The target is a DUF3850 domain-containing protein from Parvicella tangerina: MAINKLILISTLVLLYSAYFTQNKSCRIECSSFREGRFVVNRGLENEIIIARSKLYQKDISEEGSELYKIIKVDSCDCYYEMILNSTNNSNSEEKFNEEILVGRIIRIEESYYVMRMSYKSNEDYYLDVEVHRIE

The starting binder is a nanobody (VHH): QVQLQESGGGLVQPGGSLRLSCAASGSVSSIAAMGWYRQVPGKERELVATINHNDRLTFADSARGRFTISRGNAKNTVYLQMNNLKPEDTAVYYCWSRDVGLLSRETWGQGTQVTVSS

This is the structural model for those sequences.
Amino acid sequence: MAINKLILISTLVLLYSAYFTQNKSCRIECSSFREGRFVVNRGLENEIIIARSKLYQKDISEEGSELYKIIKVDSCDCYYEMILNSTNNSNSEEKFNEEILVGRIIRIEESYYVMRMSYKSNEDYYLDVEVHRIE
Amino acid sequence: QVQLQESGGGLVQPGGSLRLSCAASGSVSSIAAMGWYRQVPGKERELVATINHNDRLTFADSARGRFTISRGNAKNTVYLQMNNLKPEDTAVYYCWSRDVGLLSRETWGQGTQVTVSS
Repeated sequence: MAINKLILISTLVLLYSAYFTQNKSCRIECSSFREGRFVVNRGLENEIIIARSKLYQKDISEEGSELYKIIKVDSCDCYYEMILNSTNNSNSEEKFNEEILVGRIIRIEESYYVMRMSYKSNEDYYLDVEVHRIE
Repeated sequence: QVQLQESGGGLVQPGGSLRLSCAASGSVSSIAAMGWYRQVPGKERELVATINHNDRLTFADSARGRFTISRGNAKNTVYLQMNNLKPEDTAVYYCWSRDVGLLSRETWGQGTQVTVSS
């Protein structure tokens, strides 16, 4: 009885571990974009420089800057949840504190990735942006 | 890009009503909020009413109770119903929109005149 119970428990542990290992595989590998400097709309009037670190993302344009705190990243570095931490843009201060901004890398190309930006509260509203690495 | 086109302005007597419409075109899936601002010549543009992606409404104190804002069935149209209009509501009314999550990307319409006069 004790040996059969031990075999059953160890079998369940092995099956459980194998199941979770399989379910963590990544369809897209996004880790090379986890940190660094990037640009959206390079050379255009609405150009945005992105500086991403482990805990923060700073977006910089001619109109000002916004600092986001990264509060969640998935195991593949392809899915981000962010909250606005501070802004030097006067007309957005009243509306941003309650929204979680979602960034999802949906496609990787040779020199850029495509990120789908949305709000977690309603993902039917989204913007797809081409993000190019500066370095 | 988003483009905005207003309609429905005009001349109305005090106590009357007008309905403004704004149609967005272009990449409308990116619009996180739409609404209306107004401007009297020589003054700063001021908020009237907004509706966001979750249908949450914001009103200026001067509009609360007299104005309503609604979204059309296709999320690219908003309406401003203005009731019990007063001479101080005379202004150019601008449709306004804001995009998802990037630095304050705002789009403005060309404006429509509302005149409240006897």

Numbering runs sequentially along each chain, not by an antibody scheme. The binder's CDR1 forms backbone hydrogen bonds with target Y126, while CDR2 sits against target E99, Y119, S121 and Y125. CDR3 covers target strand residues M117 to Y119 and reaches a mixed greasy and acidic patch that includes I48, L127, D59 and E66.

All structures and outcomes here come from comparing computed models, not from measurement. Each variant is made from, and judged against, the parent sequence, meaning the best design so far.

Does predicted binding survive V to W at position 100 intact? No, it weakens sharply. In the parent sequence, this CDR3 valine nestles among target M117, S118, Y119 and Y125. With tryptophan, no reliable pose emerges, which suggests that the space is too tight for a large double ring.

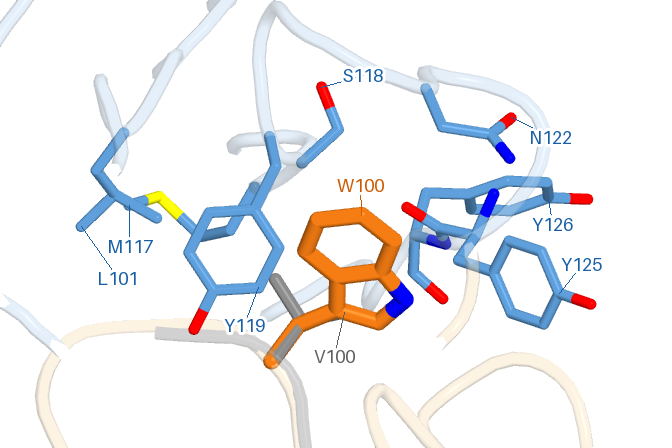
V to W at position 100 near target M117, Y119 and Y125, with the old side chain gray, the new one orange and target residues blue. Only one of the repeated predictions is pictured each time, with dashes for its possible hydrogen bonds; a bond that most other predictions lack is treated as absent in the text.

How is predicted binding affected by I to L at position 31 with W to P at position 96? Very negatively. Binder I31 only grazes target Y125, and binder W96 has no stable contact, yet the variant cannot be placed with confidence. Proline may distort the base of CDR3, but neither substitution is tested alone.

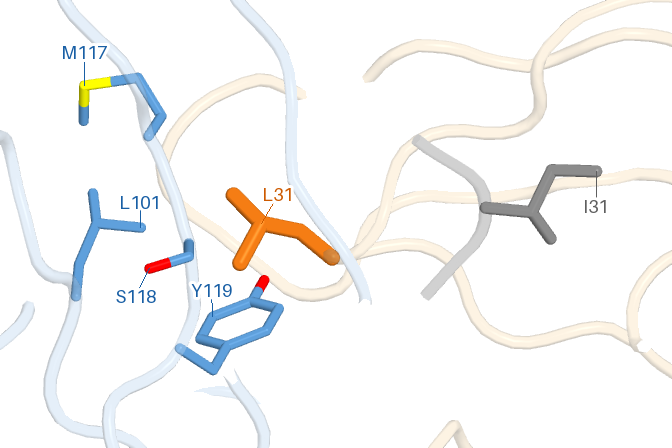
I to L at position 31, shown with target L101, M117, S118 and Y119.

Evaluate S to W at position 30: better binder, worse binder, or equivalent? A worse binder, as modelled. The CDR1 serine pairs its backbone with that of target Y126 and rests against target L127. Tryptophan instead meets target I48 in a different pose, perhaps because its bulk prevents the close approach that backbone pairing needs.

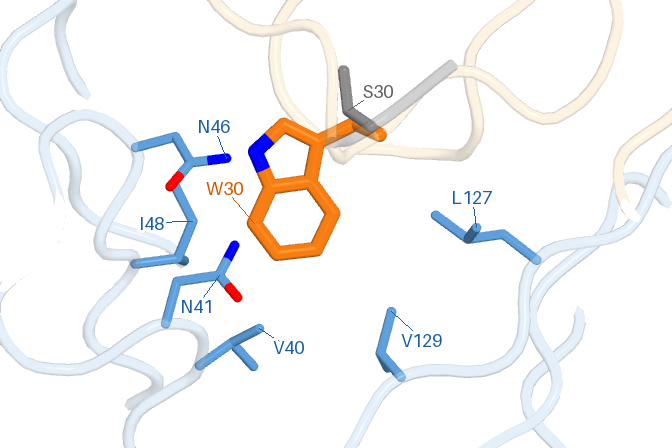
S to W at position 30, shown with target I48, L127 and V129.

Is binding expected to survive S to Q at position 104? Yes, and it improves. The CDR3 serine hydrogen-bonds to target N89, whereas glutamine bonds to target E66 and the backbone of target E93, probably thanks to its longer reach. Elsewhere, binder L102 gains contact with target V129 and binder R105 forms a salt bridge with target E63, though binder L103 leaves target I60. This variant becomes the parent sequence.

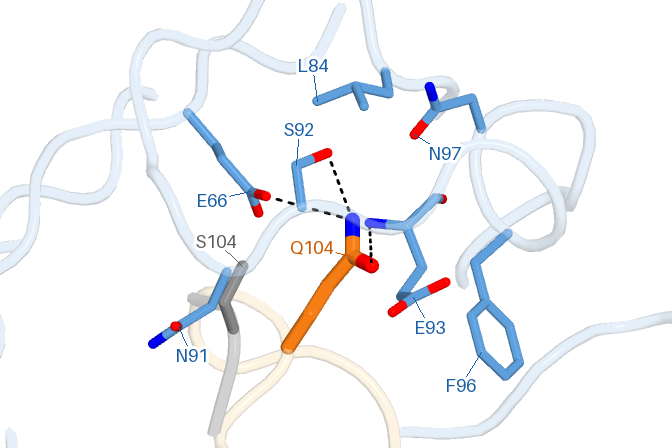
S to Q at position 104, shown with target E66, S92 and E93.

What happens to modelled binding with L to N at position 102 and Q to L at position 104? It falls steeply, leaving no dependable pose. Binder L102 lies against hydrophobic target I48, M117, L127 and V129, while the side chain of binder Q104 offers hydrogen bonds that leucine cannot make. Either loss could be responsible.

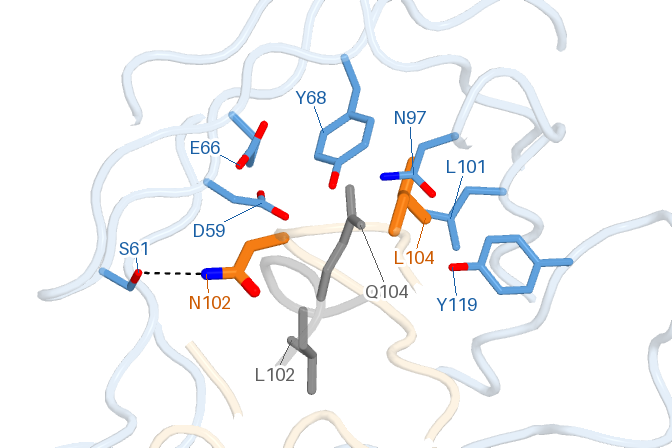
L to N at position 102 and Q to L at position 104, shown with target D59, E66 and Y68.

Is N to I at position 54 predicted to give a better, worse or equivalent binder? A worse one. The CDR2 asparagine hydrogen-bonds to target S121. Isoleucine has no polar group to do this and ends up against target E63 in another pose, so the bond may help orient this parent sequence.

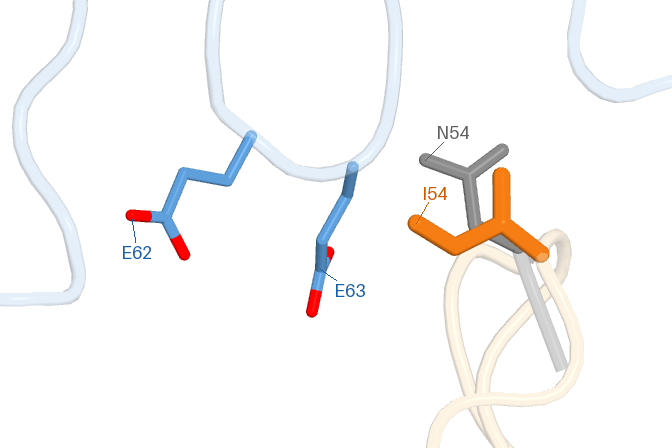
N to I at position 54, shown with target E62 and E63.

Does computed binding come through H to L at position 53 intact? No, it weakens greatly. This CDR2 histidine touches target F96, E99, Y119 and Y125, hydrogen-bonds to target E99 and S121, and makes a backbone hydrogen bond with target N122. Leucine yields no convincing complex, plausibly because the site needs a ring that both packs and bonds.

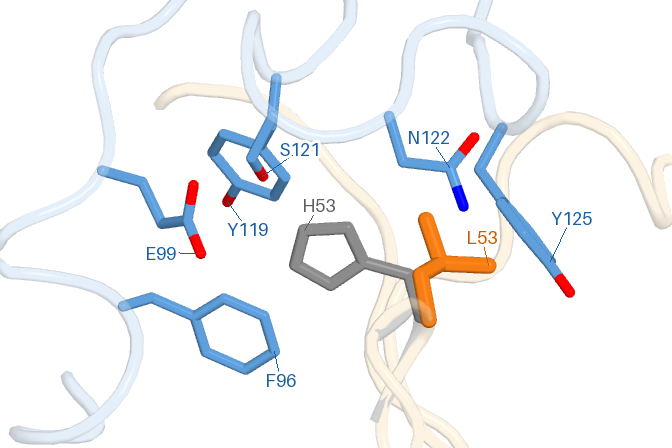
H to L at position 53, shown with target F96, E99, Y119 and S121.

How does predicted binding respond to A to L at position 33 with R to Y at position 105? It drops a long way, and the pose shifts. Binder residue 33 moves from target F96 to target E63. Binder R105 gives up its salt bridge to E63 and its contacts with target N46, and tyrosine finds no lasting partner. Binder S29 and L102 also lose hold of target Y126 and L127, respectively. Crowding and lost charge pairing may both contribute.

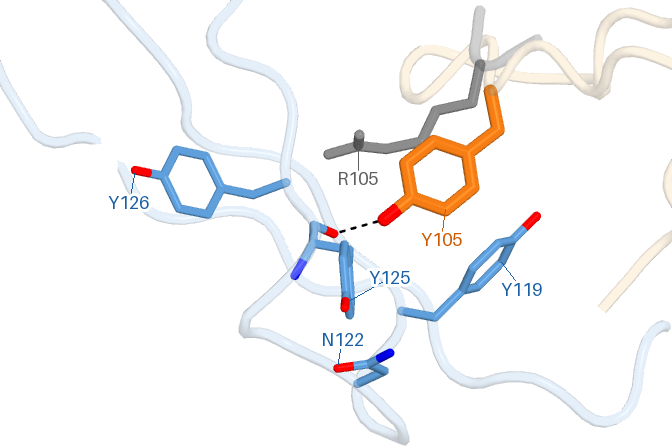
R to Y at position 105, shown with target Y119, N122, Y125 and Y126.

Consider S to H at position 30 with A to I at position 33: better, worse, or equivalent? Far worse in the prediction, with no trustworthy pose. Binder S30 sits against target Y126 and L127, and binder A33 against target F96. Both substitutions add bulk where CDR1 seems to have little room, although their effects cannot be separated.

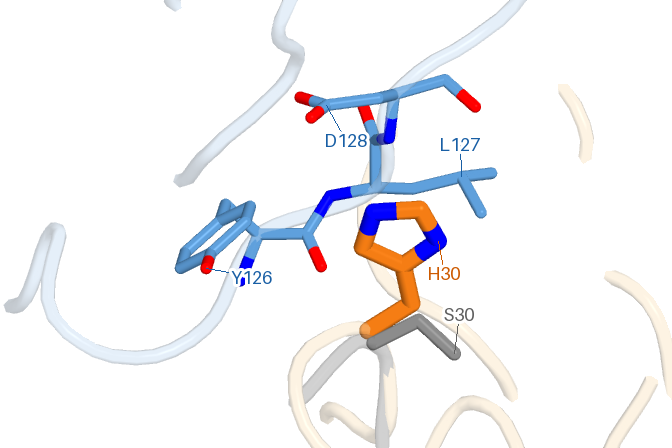
S to H at position 30, shown with target Y126, L127 and D128.

Does modelled binding withstand N to H at position 54 with R to N at position 105? No, it weakens severely, and the binder's placement becomes uncertain. Histidine may not reproduce the bond from binder N54 to target S121, and neutral asparagine cannot replace the salt bridge from binder R105 to target E63. Which matters more is unresolved.

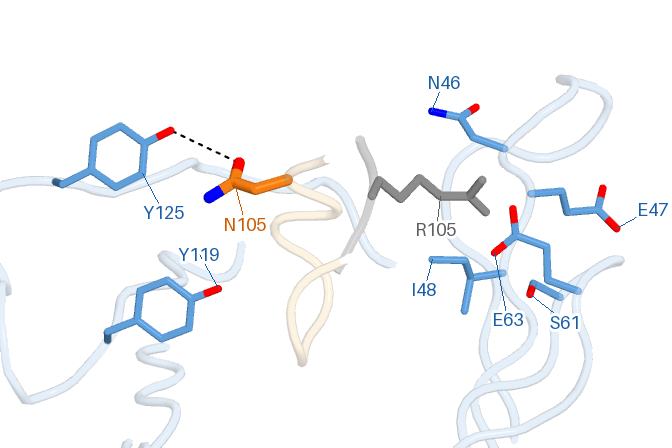
R to N at position 105, shown with target N46, E47 and E63.

How is computed binding affected by H to A at position 53 with E to H at position 106? Very negatively, and no clear pose remains. Binder E106 lies near the like-charged target E93, so replacing it could ease repulsion. Alanine, however, removes the ring that engages target E99, Y119 and S121, which could mask any such benefit.

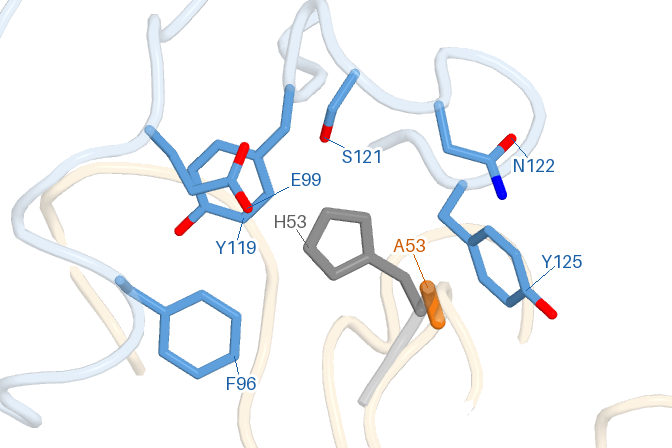
H to A at position 53, shown with target E99, Y119, S121 and Y125.

Evaluate I to M at position 31: better binder, worse binder, or equivalent? A better binder, by prediction. Both side chains only brush target Y125, so direct contacts do not explain the gain. In the binder framework, R71 gains a hydrogen bond to target Y125 and K75 settles against target D124, while binder A32 in CDR1 loses target F96. A subtle loop adjustment is one possible cause. M31 joins Q104 in the parent sequence.

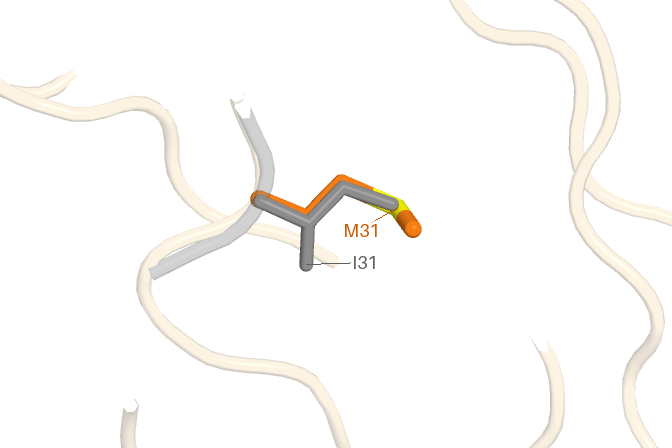
I to M at position 31, with no target residue near enough to draw.

Is binding predicted to survive H to Q at position 53 intact? No, it weakens drastically. The histidine's network around target E99, Y119 and S121 gives way to a bond with the backbone of target E63 in a different pose. Hydrogen-bonding ability without the ring appears insufficient here.

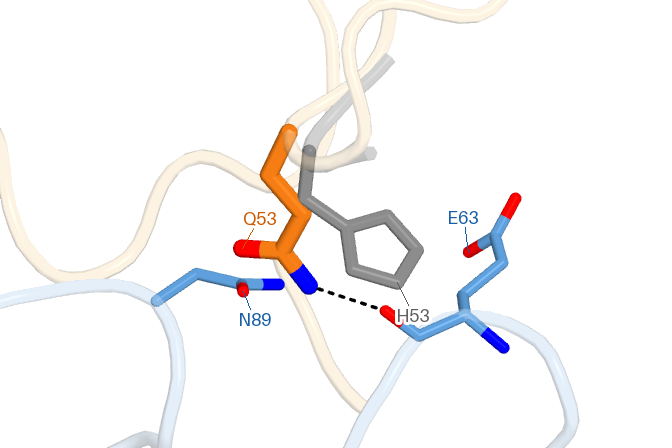
H to Q at position 53, shown with target E63 and N89.

How is expected binding affected by N to I at position 54 with L to S at position 102? Positively. Binder I54 rests against target S121 in place of the hydrogen bond. Binder residue 102 leaves target I48 and L127 to bond with target D59 and E66 and touch target Y68, a sensible setting for a small hydroxyl group. Binder A32, H53 and L103 gain packing, while binder R71, L103 and R105 lose hydrogen bonds.

Since isoleucine alone fares worse in an earlier parent sequence, serine may be compensating, but it is never tested separately. Both substitutions are carried forward.

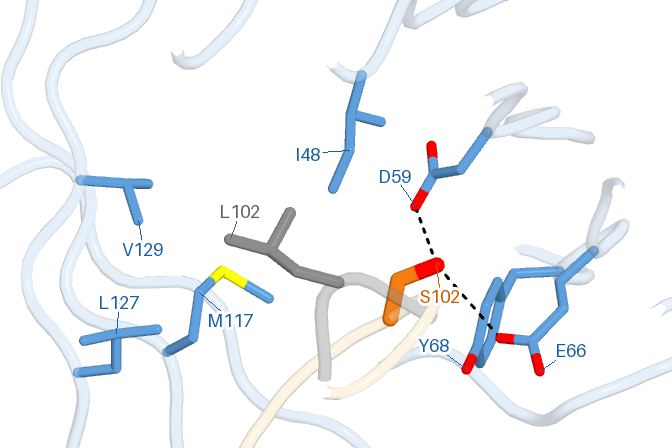
L to S at position 102, shown with target I48, D59, E66 and Y68.

Does R to Y at position 98 make a better, worse or equivalent binder? A far worse one, as computed. The CDR3 arginine leans on target F96, whereas tyrosine meets target Y119 and Y125 in a changed pose. The flexible arginine may fit where a rigid ring cannot.

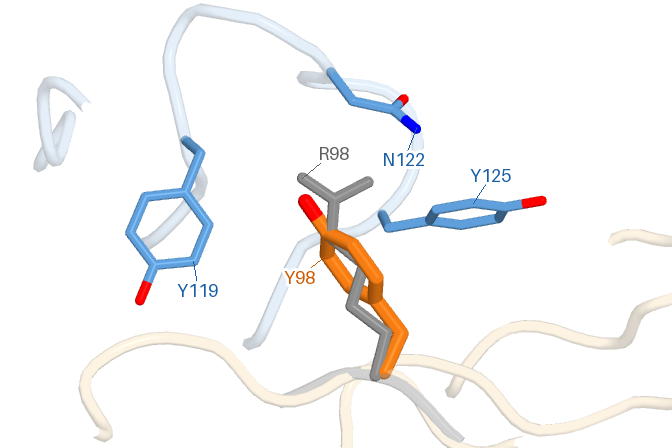
R to Y at position 98, shown with target Y119, N122 and Y125.

Does predicted binding survive E to D at position 106? Yes, essentially intact. The shorter acid no longer sits close to target E93 and has no regular partner. Binder R98 gains a bond to the backbone of target N91, while binder S102 loses its bond to target E66. These changes may cancel out, and the parent sequence keeps E106.

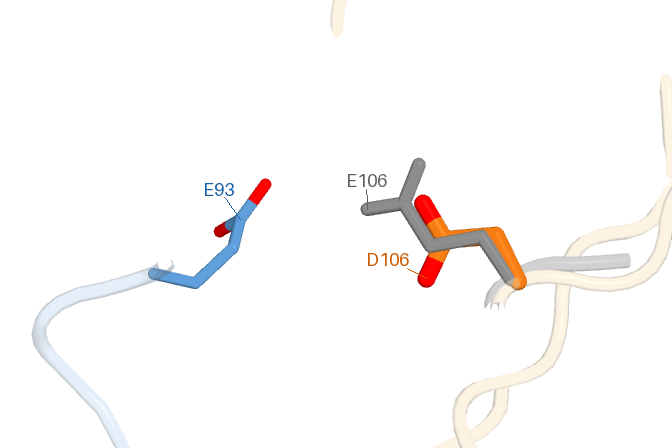
E to D at position 106, shown with target E93.

The best design overall is: QVQLQESGGGLVQPGGSLRLSCAASGSVSSMAAMGWYRQVPGKERELVATINHIDRLTFADSARGRFTISRGNAKNTVYLQMNNLKPEDTAVYYCWSRDVGSLQRETWGQGTQVTVSS

It carries I to M at position 31, N to I at position 54, L to S at position 102 and S to Q at position 104. Its interface is modelled with confidence, and its predicted binding is far better than that of the starting nanobody.

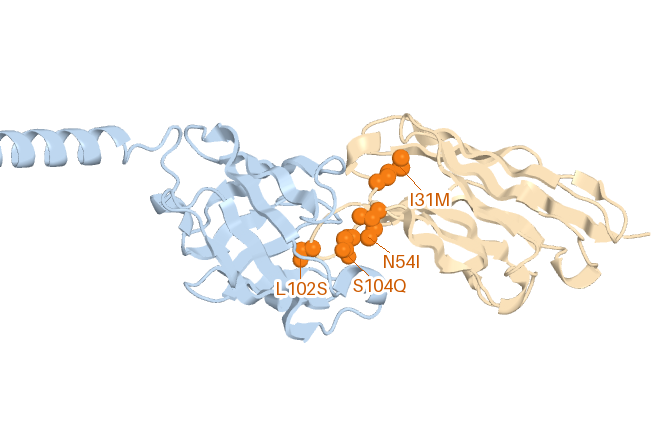
The final complex, with the target pale blue, the binder pale orange and the substituted side chains as orange spheres.

Against this target, the predictions favor histidine at binder position 53, packing on target aromatics while bonding to target E99 and S121. They also favor a compact valine at binder position 100 and small residues at 30 and 33, with the CDR1 backbone paired to target Y126. Binder R98 against target F96 is worth keeping, and binder L103, though never varied, makes broad contact around target I48, D59 and E66.

The target's acidic patch appears to suit hydrogen-bond donors from CDR3, such as serine at 102, favored here together with isoleucine at 54. Glutamine at binder position 104 and methionine at 31 each improve the prediction when introduced, although neither is a steady contact in the final model. The predictions argue against replacing binder H53, putting large rings at binder positions 30, 98 or 100, and, less certainly, removing binder R105 or placing proline at the base of CDR3.